# Fitting a nanobody to the mixed surface of a bacterial amidase

A site that mixes aromatic rings, polar groups and positive charges poses a problem of balance. A binder must cover nonpolar surface while replacing the hydrogen bonds that polar groups lose when water is displaced. The target here, a family 2 N-acetylmuramoyl-L-alanine amidase from Paenibacillaceae, presented such a site, built largely from loops.

Target sequence: MKLVDLRGKLPIHKTKRYKTRRLTDIRSIAIHHSLTLTGSPEAFATYHVSTNGWPGIAYAFVVQRDGTVYKCWDPEIVTYHVGNSNKHSLGICLVGDFRSQQPTPEQYQATIELVRQLRSVIPTAQQIKGHSEYPGYSWKACPVINMNKFRDDLDQISERDEGMNASEKAAFEALERKVTSLENSKNILKKGLQEQGSTIKKQSARIAELERMHYMEVPSWAKTAVNEALAAGLIDTPSGSSYDFYRLIAVLYRAGMIKKGDV

Starting nanobody: EVQLVESGGGVVQPGRSLRLSCAASGSDFDQFQMHWVRQAPGKGLEWIGWIRFDGLTKYNPSLKSLVTISRDDSTNTLYLQMNSLRAEDTAIYYCARADQDHFRVYLDYWGKGTLVTVSS

A model of the two together, with the target as the first chain:
Amino acid sequence: MKLVDLRGKLPIHKTKRYKTRRLTDIRSIAIHHSLTLTGSPEAFATYHVSTNGWPGIAYAFVVQRDGTVYKCWDPEIVTYHVGNSNKHSLGICLVGDFRSQQPTPEQYQATIELVRQLRSVIPTAQQIKGHSEYPGYSWKACPVINMNKFRDDLDQISERDEGMNASEKAAFEALERKVTSLENSKNILKKGLQEQGSTIKKQSARIAELERMHYMEVPSWAKTAVNEALAAGLIDTPSGSSYDFYRLIAVLYRAGMIKKGDV
Amino acid sequence: EVQLVESGGGVVQPGRSLRLSCAASGSDFDQFQMHWVRQAPGKGLEWIGWIRFDGLTKYNPSLKSLVTISRDDSTNTLYLQMNSLRAEDTAIYYCARADQDHFRVYLDYWGKGTLVTVSS
Repeated sequence: MKLVDLRGKLPIHKTKRYKTRRLTDIRSIAIHHSLTLTGSPEAFATYHVSTNGWPGIAYAFVVQRDGTVYKCWDPEIVTYHVGNSNKHSLGICLVGDFRSQQPTPEQYQATIELVRQLRSVIPTAQQIKGHSEYPGYSWKACPVINMNKFRDDLDQISERDEGMNASEKAAFEALERKVTSLENSKNILKKGLQEQGSTIKKQSARIAELERMHYMEVPSWAKTAVNEALAAGLIDTPSGSSYDFYRLIAVLYRAGMIKKGDV
Repeated sequence: EVQLVESGGGVVQPGRSLRLSCAASGSDFDQFQMHWVRQAPGKGLEWIGWIRFDGLTKYNPSLKSLVTISRDDSTNTLYLQMNSLRAEDTAIYYCARADQDHFRVYLDYWGKGTLVTVSS
């Protein structure tokens, strides 16, 4: 399947954020349709943020009609797609209105491959359900596909797998091990990068604080004193100086020591 | 199990104000758009307004100047403030939770309602 990573690239709410969960909290994978003949992760995110007021797109994955899979969130993000079941369910949305059409073969197959992959990396996520199969949603026309058939197709071993020779199996297993190793390395680097980002934010805040103490606008309590010192020719650059400088100018002004330059 | 329980109804004199409450249990209240709806004796349902996840509100234009909807997500409570009550505001007042799908909104859970009677 073709996977396009859109994490961090979609519209999000100004202030609201989704809660997080552990991967082991995920017990099921929810299948949705968009209930639209066309769509995109960007359009869904815009609607969810602007119309619903939600933190962002409500699905971790979107499967387009051409079979392209868009990753919208890490699985640890709890999105709003099945109500009270959100914390324990990972959401996949297929673009389409399956009341009047069917998933394309590419879309259906890509969804099967995606679900198999997700179950492999999230062993607790064994239940595969349509939106209407969740508590409180039996009335809902979503995803309007035969979920029993989908689950049967998901568990079938393809006849092509029976044709793989020992060399092809060994190569495939080696590739799987390399992918796992790369994912582990990626996760370690991601954690390190997040820690560095936190450190950079703290350092930037400290630098900004130090700069505010040394590169200030003329504070209101010192404006008169600074203006008199400027007029007296004692200083030439009133803005952009330190807090201590302005305190000193203010003290000198109160002491009557700022006068137009000595003649 | 999701439950919505309205309270604060009763008999009130014309011109007075009243605040209704709706307590939610069994759901993550803070993710849902919430609605107030009323039904006067012998009439159909009348939509009062909604408040969405981020606090934005929308009201029935005929009631906009008389009502205010608010929410307190820390206590899972929805409020309806009604001012300058009139006899025609006598109704059963319901709160309801919206299930928001892409381009459609459905009220999937309703409270039992609380009766407001406006009379001398």

All structures and outcomes below were predicted computationally, and none was verified by experiment. Each mutant was made from the running best and compared with it. Mutations always refer to the nanobody, whose binding loops are CDR1, CDR2 and CDR3. Numbering is sequential along each chain and follows no antibody scheme.

## Gly26Phe

The Gly26Phe mutant ranked lower than the start. In CDR1, Gly26 had made a backbone hydrogen bond to target Asn84. The mutant could not be placed reliably, so the cause was uncertain, but the loop may have needed glycine's small size or flexibility.

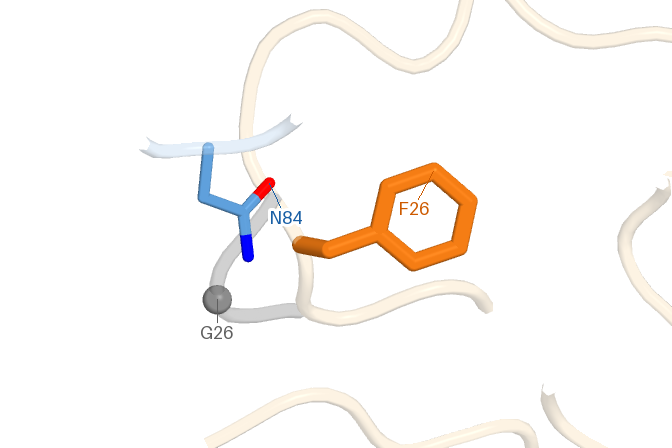
Gly26Phe is shown near target Asn84, with the old residue in gray, the new one in orange and the target's residues in blue. These views use one predicted model apiece and draw its polar contacts as dashes; the text goes by what most predictions agree on, which may be fewer bonds.

## Gln31Leu

Gln31Leu reduced predicted binding. This CDR1 glutamine had rested against target Tyr80 and formed hydrogen bonds to target Asn86 and, through its backbone, Trp54. The mutant's binding geometry was unclear, but leucine has no side-chain amide, so losing the Asn86 bond was a plausible cost.

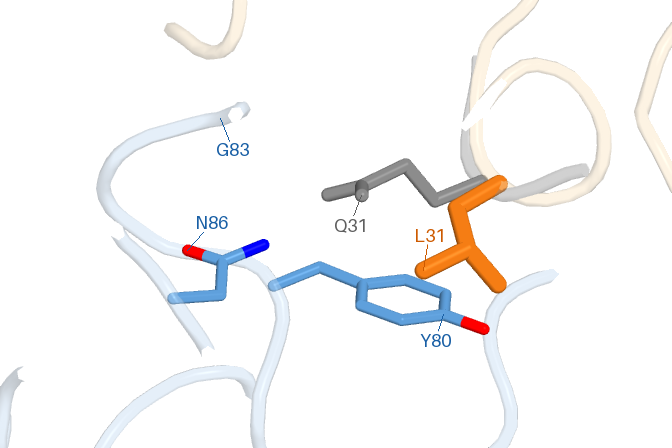
Gln31Leu is overlaid on the earlier pose beside target Tyr80, Gly83 and Asn86.

## Ser27Thr and Asp54Leu

Together, Ser27Thr and Asp54Leu were predicted to be harmful. Ser27 in CDR1 had only grazed target Asn84, whereas Asp54 in CDR2 had lain against target His13 and hydrogen-bonded to it. Leucine's side chain cannot make that bond, but with two changes and no dependable model, neither could be blamed alone.

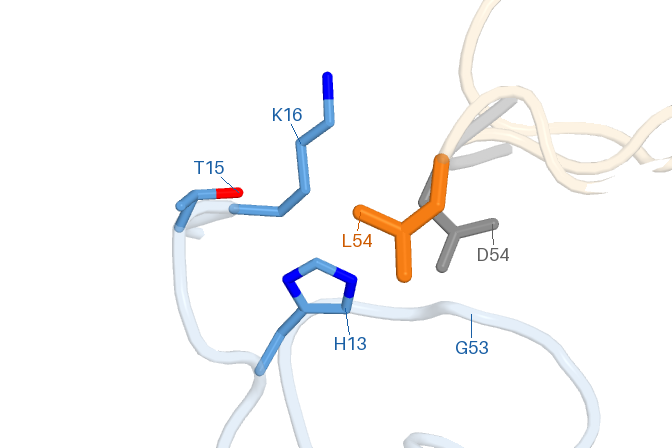
Asp54Leu is overlaid on the earlier pose among target His13, Thr15, Lys16 and Gly53.

## Gln100Val

With Gln100Val, predicted binding was essentially unchanged, and the mutation was not kept. In CDR3, Gln100 had contacted target Asn52 and Trp54, with a hydrogen bond to the former. Valine's placement was uncertain, and the contacts did not explain why losing the amide was tolerated.

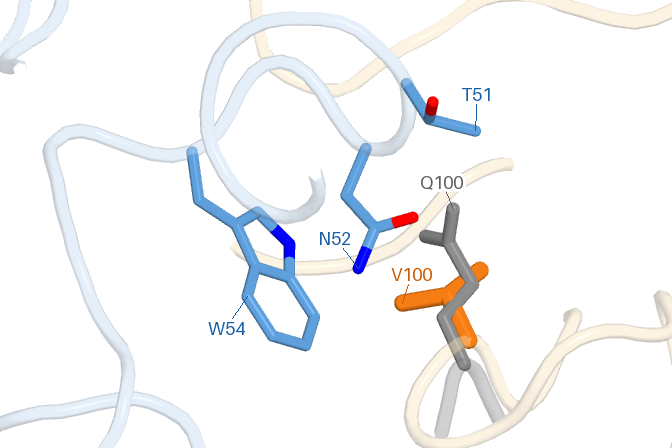
Gln100Val is shown with target Thr51, Asn52 and Trp54.

## Phe53Glu

The CDR2 mutant Phe53Glu ranked lower. The phenyl ring had covered target Lys16, Gly53, Trp54, Pro55 and Tyr80. No trustworthy arrangement emerged for the mutant, but a carboxylate would probably be costly to strip of water against this largely nonpolar patch, even with a lysine nearby.

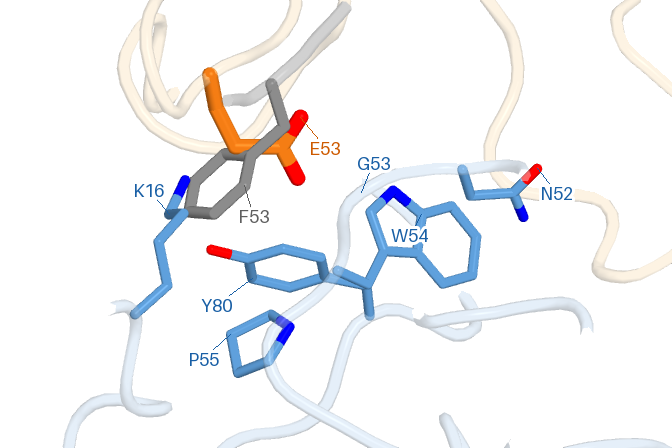
Phe53Glu is shown with target residues including Lys16, Trp54, Pro55 and Tyr80.

## Ser27Tyr

Ser27Tyr was predicted to be harmless, ranking about level with the start, and was not carried forward. Like serine, tyrosine only brushed target Asn84. The nanobody shifted, gaining hydrogen bonds to target Asn84 and Asn86 through its Arg97 and Gln100 while losing those to target Trp54 and Asn52. These changes may have cancelled out.

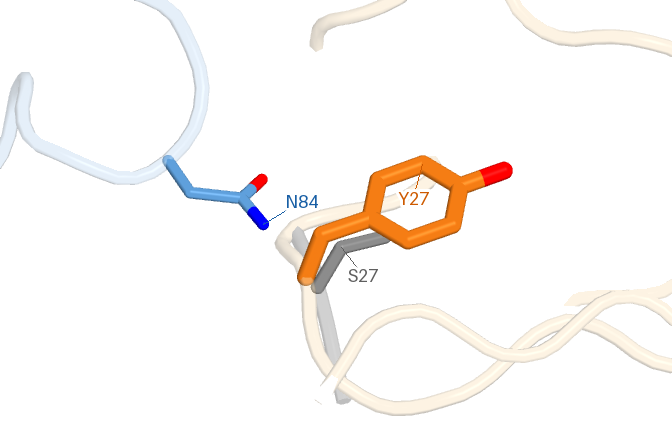
Ser27Tyr is shown near target Asn84, with the old binder superimposed on the new pose.

## His102Trp

Predicted binding fell with His102Trp. This CDR3 histidine had nestled among target Ser34, Phe44 and Tyr59, hydrogen-bonding to the tyrosine. The larger indole may have fitted poorly or lost that bond, although the mutant complex was too uncertain to tell.

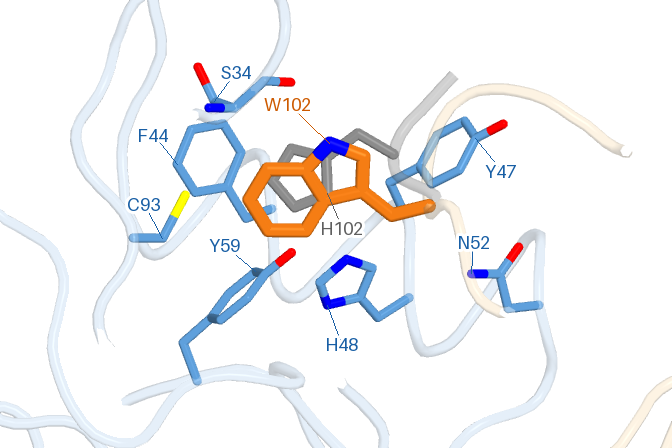
His102Trp is shown with target residues including Ser34, Phe44, Tyr47 and Tyr59.

## Asp99Phe

Asp99Phe was predicted to be harmful. Asp99 in CDR3 had formed a salt bridge with target Lys140, which a neutral ring cannot reproduce. The missing charge was a likely cause, though the ring's own position could not be established.

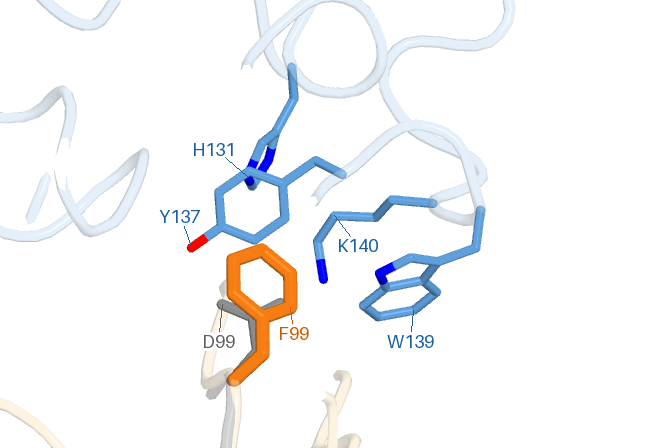
Asp99Phe is overlaid on the earlier pose beside target His131, Tyr137, Trp139 and Lys140.

## Asp99Ser and Asp101Thr

The mutant combining Asp99Ser and Asp101Thr ranked lower, leaving the start as the running best. Both CDR3 aspartates had formed salt bridges with target Lys140, and both became neutral. The mutant had no reliable placement, and the paired change could not show which position mattered.

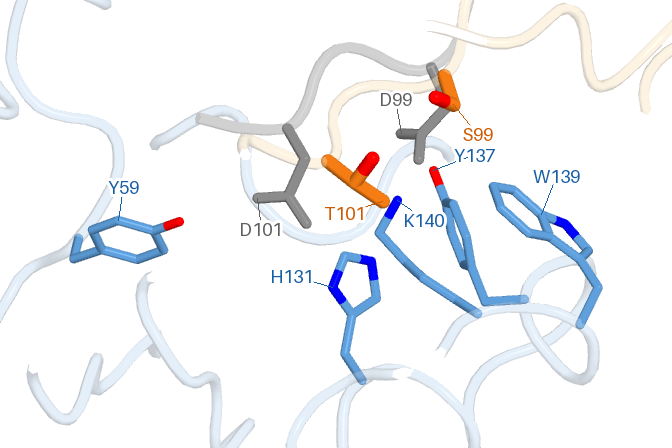
Asp99Ser and Asp101Thr are overlaid on the earlier pose near target Tyr59, His131, Tyr137, Trp139 and Lys140.

## Asp30Glu

Asp30Glu greatly improved predicted binding, and this mutant became the running best. In CDR1, aspartate had scarcely reached target Lys19. Glutamate formed a salt bridge with it and a hydrogen bond to target Tyr80, suggesting that one extra methylene brought the same charge within range. The nanobody also shifted, so that its Asp28 met target Asn84 while contacts with target Ser34 and, from Asp108, Trp139 were lost.

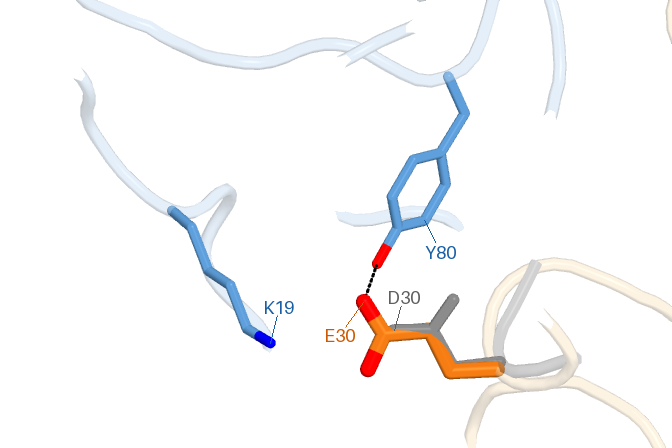
Asp30Glu is shown with target Lys19 and Tyr80, with the old binder superimposed on the new pose.

## Asp101Leu and Leu107Ile

Adding Asp101Leu and Leu107Ile gave a mutant that ranked higher, and both CDR3 mutations were carried forward. Position 101 gave up its salt bridge to target Lys140. In a shifted pose, leucine settled against target His32, Trp54, Tyr59 and His81, and its backbone hydrogen-bonded to target His48. Position 107 made no lasting target contact before or after. Burial of leucine among rings was the likelier explanation, but this mutant did not isolate it.

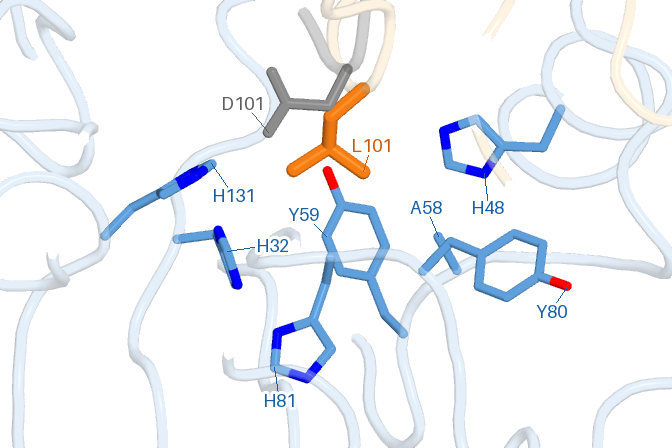
Asp101Leu is shown with target residues including His32, His48, Tyr59 and His81.

## Asp99Leu

Asp99Leu ranked far below the running best. Asp99 had been lying against target Trp139 and pairing with target Lys140, and the mutant could not be positioned with confidence. With Asp101 already gone, the mutation removed the remaining salt bridge to that lysine, which may explain the large penalty.

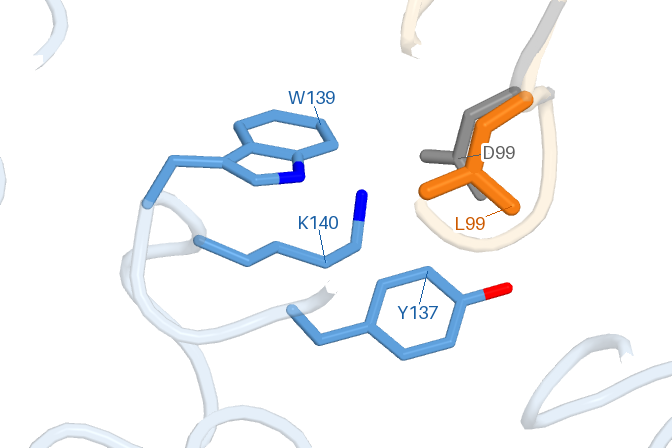
Asp99Leu is overlaid on the earlier pose beside target Tyr137, Trp139 and Lys140.

## Phe53Val

Phe53Val was predicted to be helpful and joined the running best. Phenylalanine had touched target Lys16, Trp54, Pro55 and Tyr80, whereas valine touched only Trp54. Hydrogen bonds elsewhere, to target Asn84, Trp54 and Tyr47, also disappeared, so the contacts did not explain the gain. Taken with the glutamate mutant, the result suggested a preference for a compact nonpolar side chain.

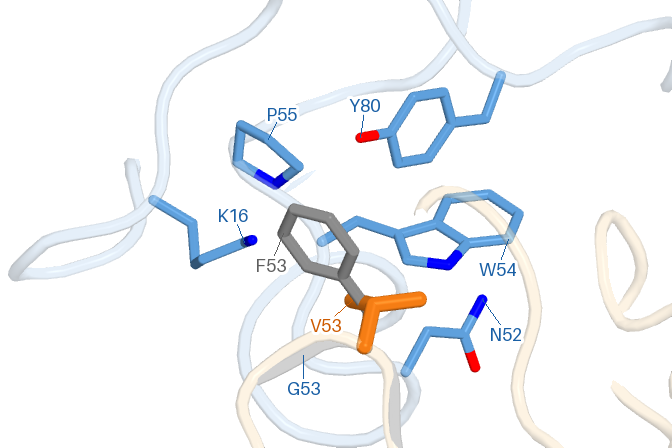
Phe53Val is shown with target residues including Lys16, Trp54, Pro55 and Tyr80.

## Leu101Asp

The reversion Leu101Asp reduced predicted binding, so leucine stayed. Aspartate regained the salt bridge to target Lys140 but lost the packing against target Trp54, Tyr59 and His81 and the backbone bond to His48. The nanobody moved, and its Gln100 left target Asn52 for Tyr80 and Gly83. Because Ile107 was retained, this comparison isolated position 101, where nonpolar packing appeared to be worth more than another ion pair.

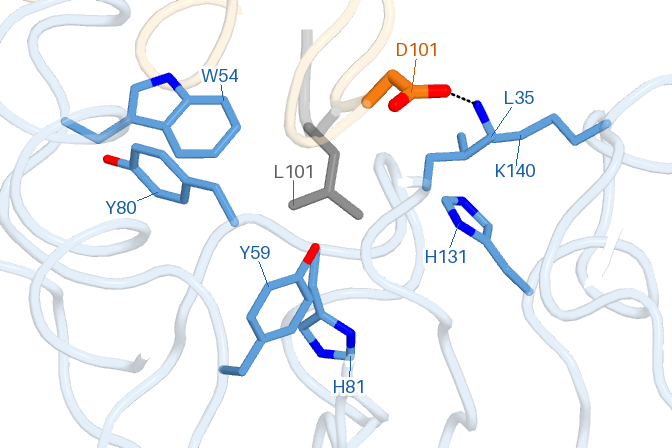
Leu101Asp is shown with target residues including Trp54, Tyr59, His81 and Lys140.

## Asp99Ser

On its own, Asp99Ser ranked lower and was not kept. Aspartate's salt bridge to target Lys140 and packing against Trp139 gave way to glancing contacts with target Tyr137 and Lys140. Since aromatic, aliphatic and small polar replacements all ranked lower, the negative charge was probably what mattered.

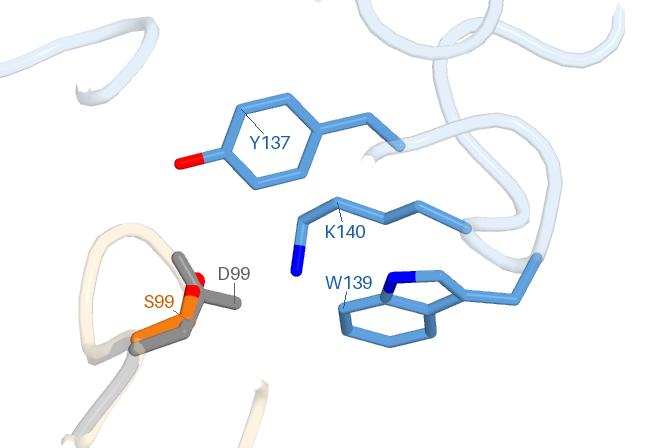
Asp99Ser is shown with target Tyr137, Trp139 and Lys140.

## Asp30Glu, Phe53Val, Asp101Leu and Leu107Ile together

The best design overall carried these four mutations. It ranked far higher than the start, and its interface was predicted with confidence.

Final nanobody: EVQLVESGGGVVQPGRSLRLSCAASGSDFEQFQMHWVRQAPGKGLEWIGWIRVDGLTKYNPSLKSLVTISRDDSTNTLYLQMNSLRAEDTAIYYCARADQLHFRVYIDYWGKGTLVTVSS

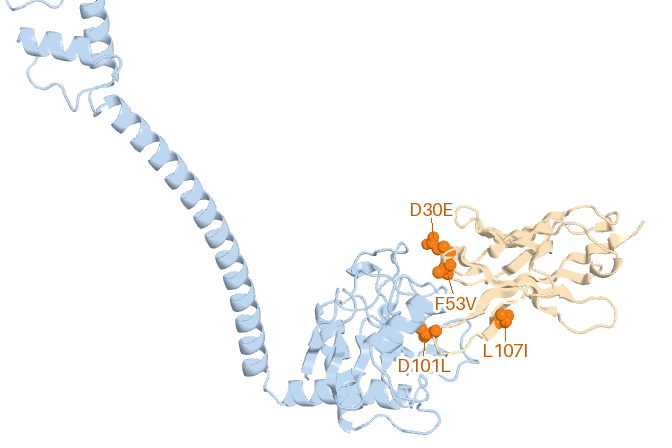
The whole final complex is shown with the target in pale blue, the binder in pale orange and the side chains that differ from the start as orange spheres.

## What this target wants from a binder

The predictions favored acidic side chains positioned to reach the target's lysines: glutamate at binder position 30 for Lys19, and aspartate at 99 for Lys140. At 101 they favored leucine against target Trp54, Tyr59 and His81, even at the price of a salt bridge. At 53 they preferred a compact valine beside target Trp54. Ile107 had no demonstrated role of its own.

Around these positions, the predictions supported keeping the binder's Gly26, Gln31 and His102 and, less certainly, Asp54. Its Arg52 hydrogen-bonded to the target backbone, and its Phe103 and Tyr106 met target aromatic rings, although these residues were never varied. Positions 27 and 100 tolerated tyrosine and valine, respectively, without benefit.

The changes to avoid, according to the predictions, were removing the charge at 99, placing an acid at 53 or 101, exchanging the amide at 31 for leucine, and introducing a bulky aromatic side chain at 26 or 102.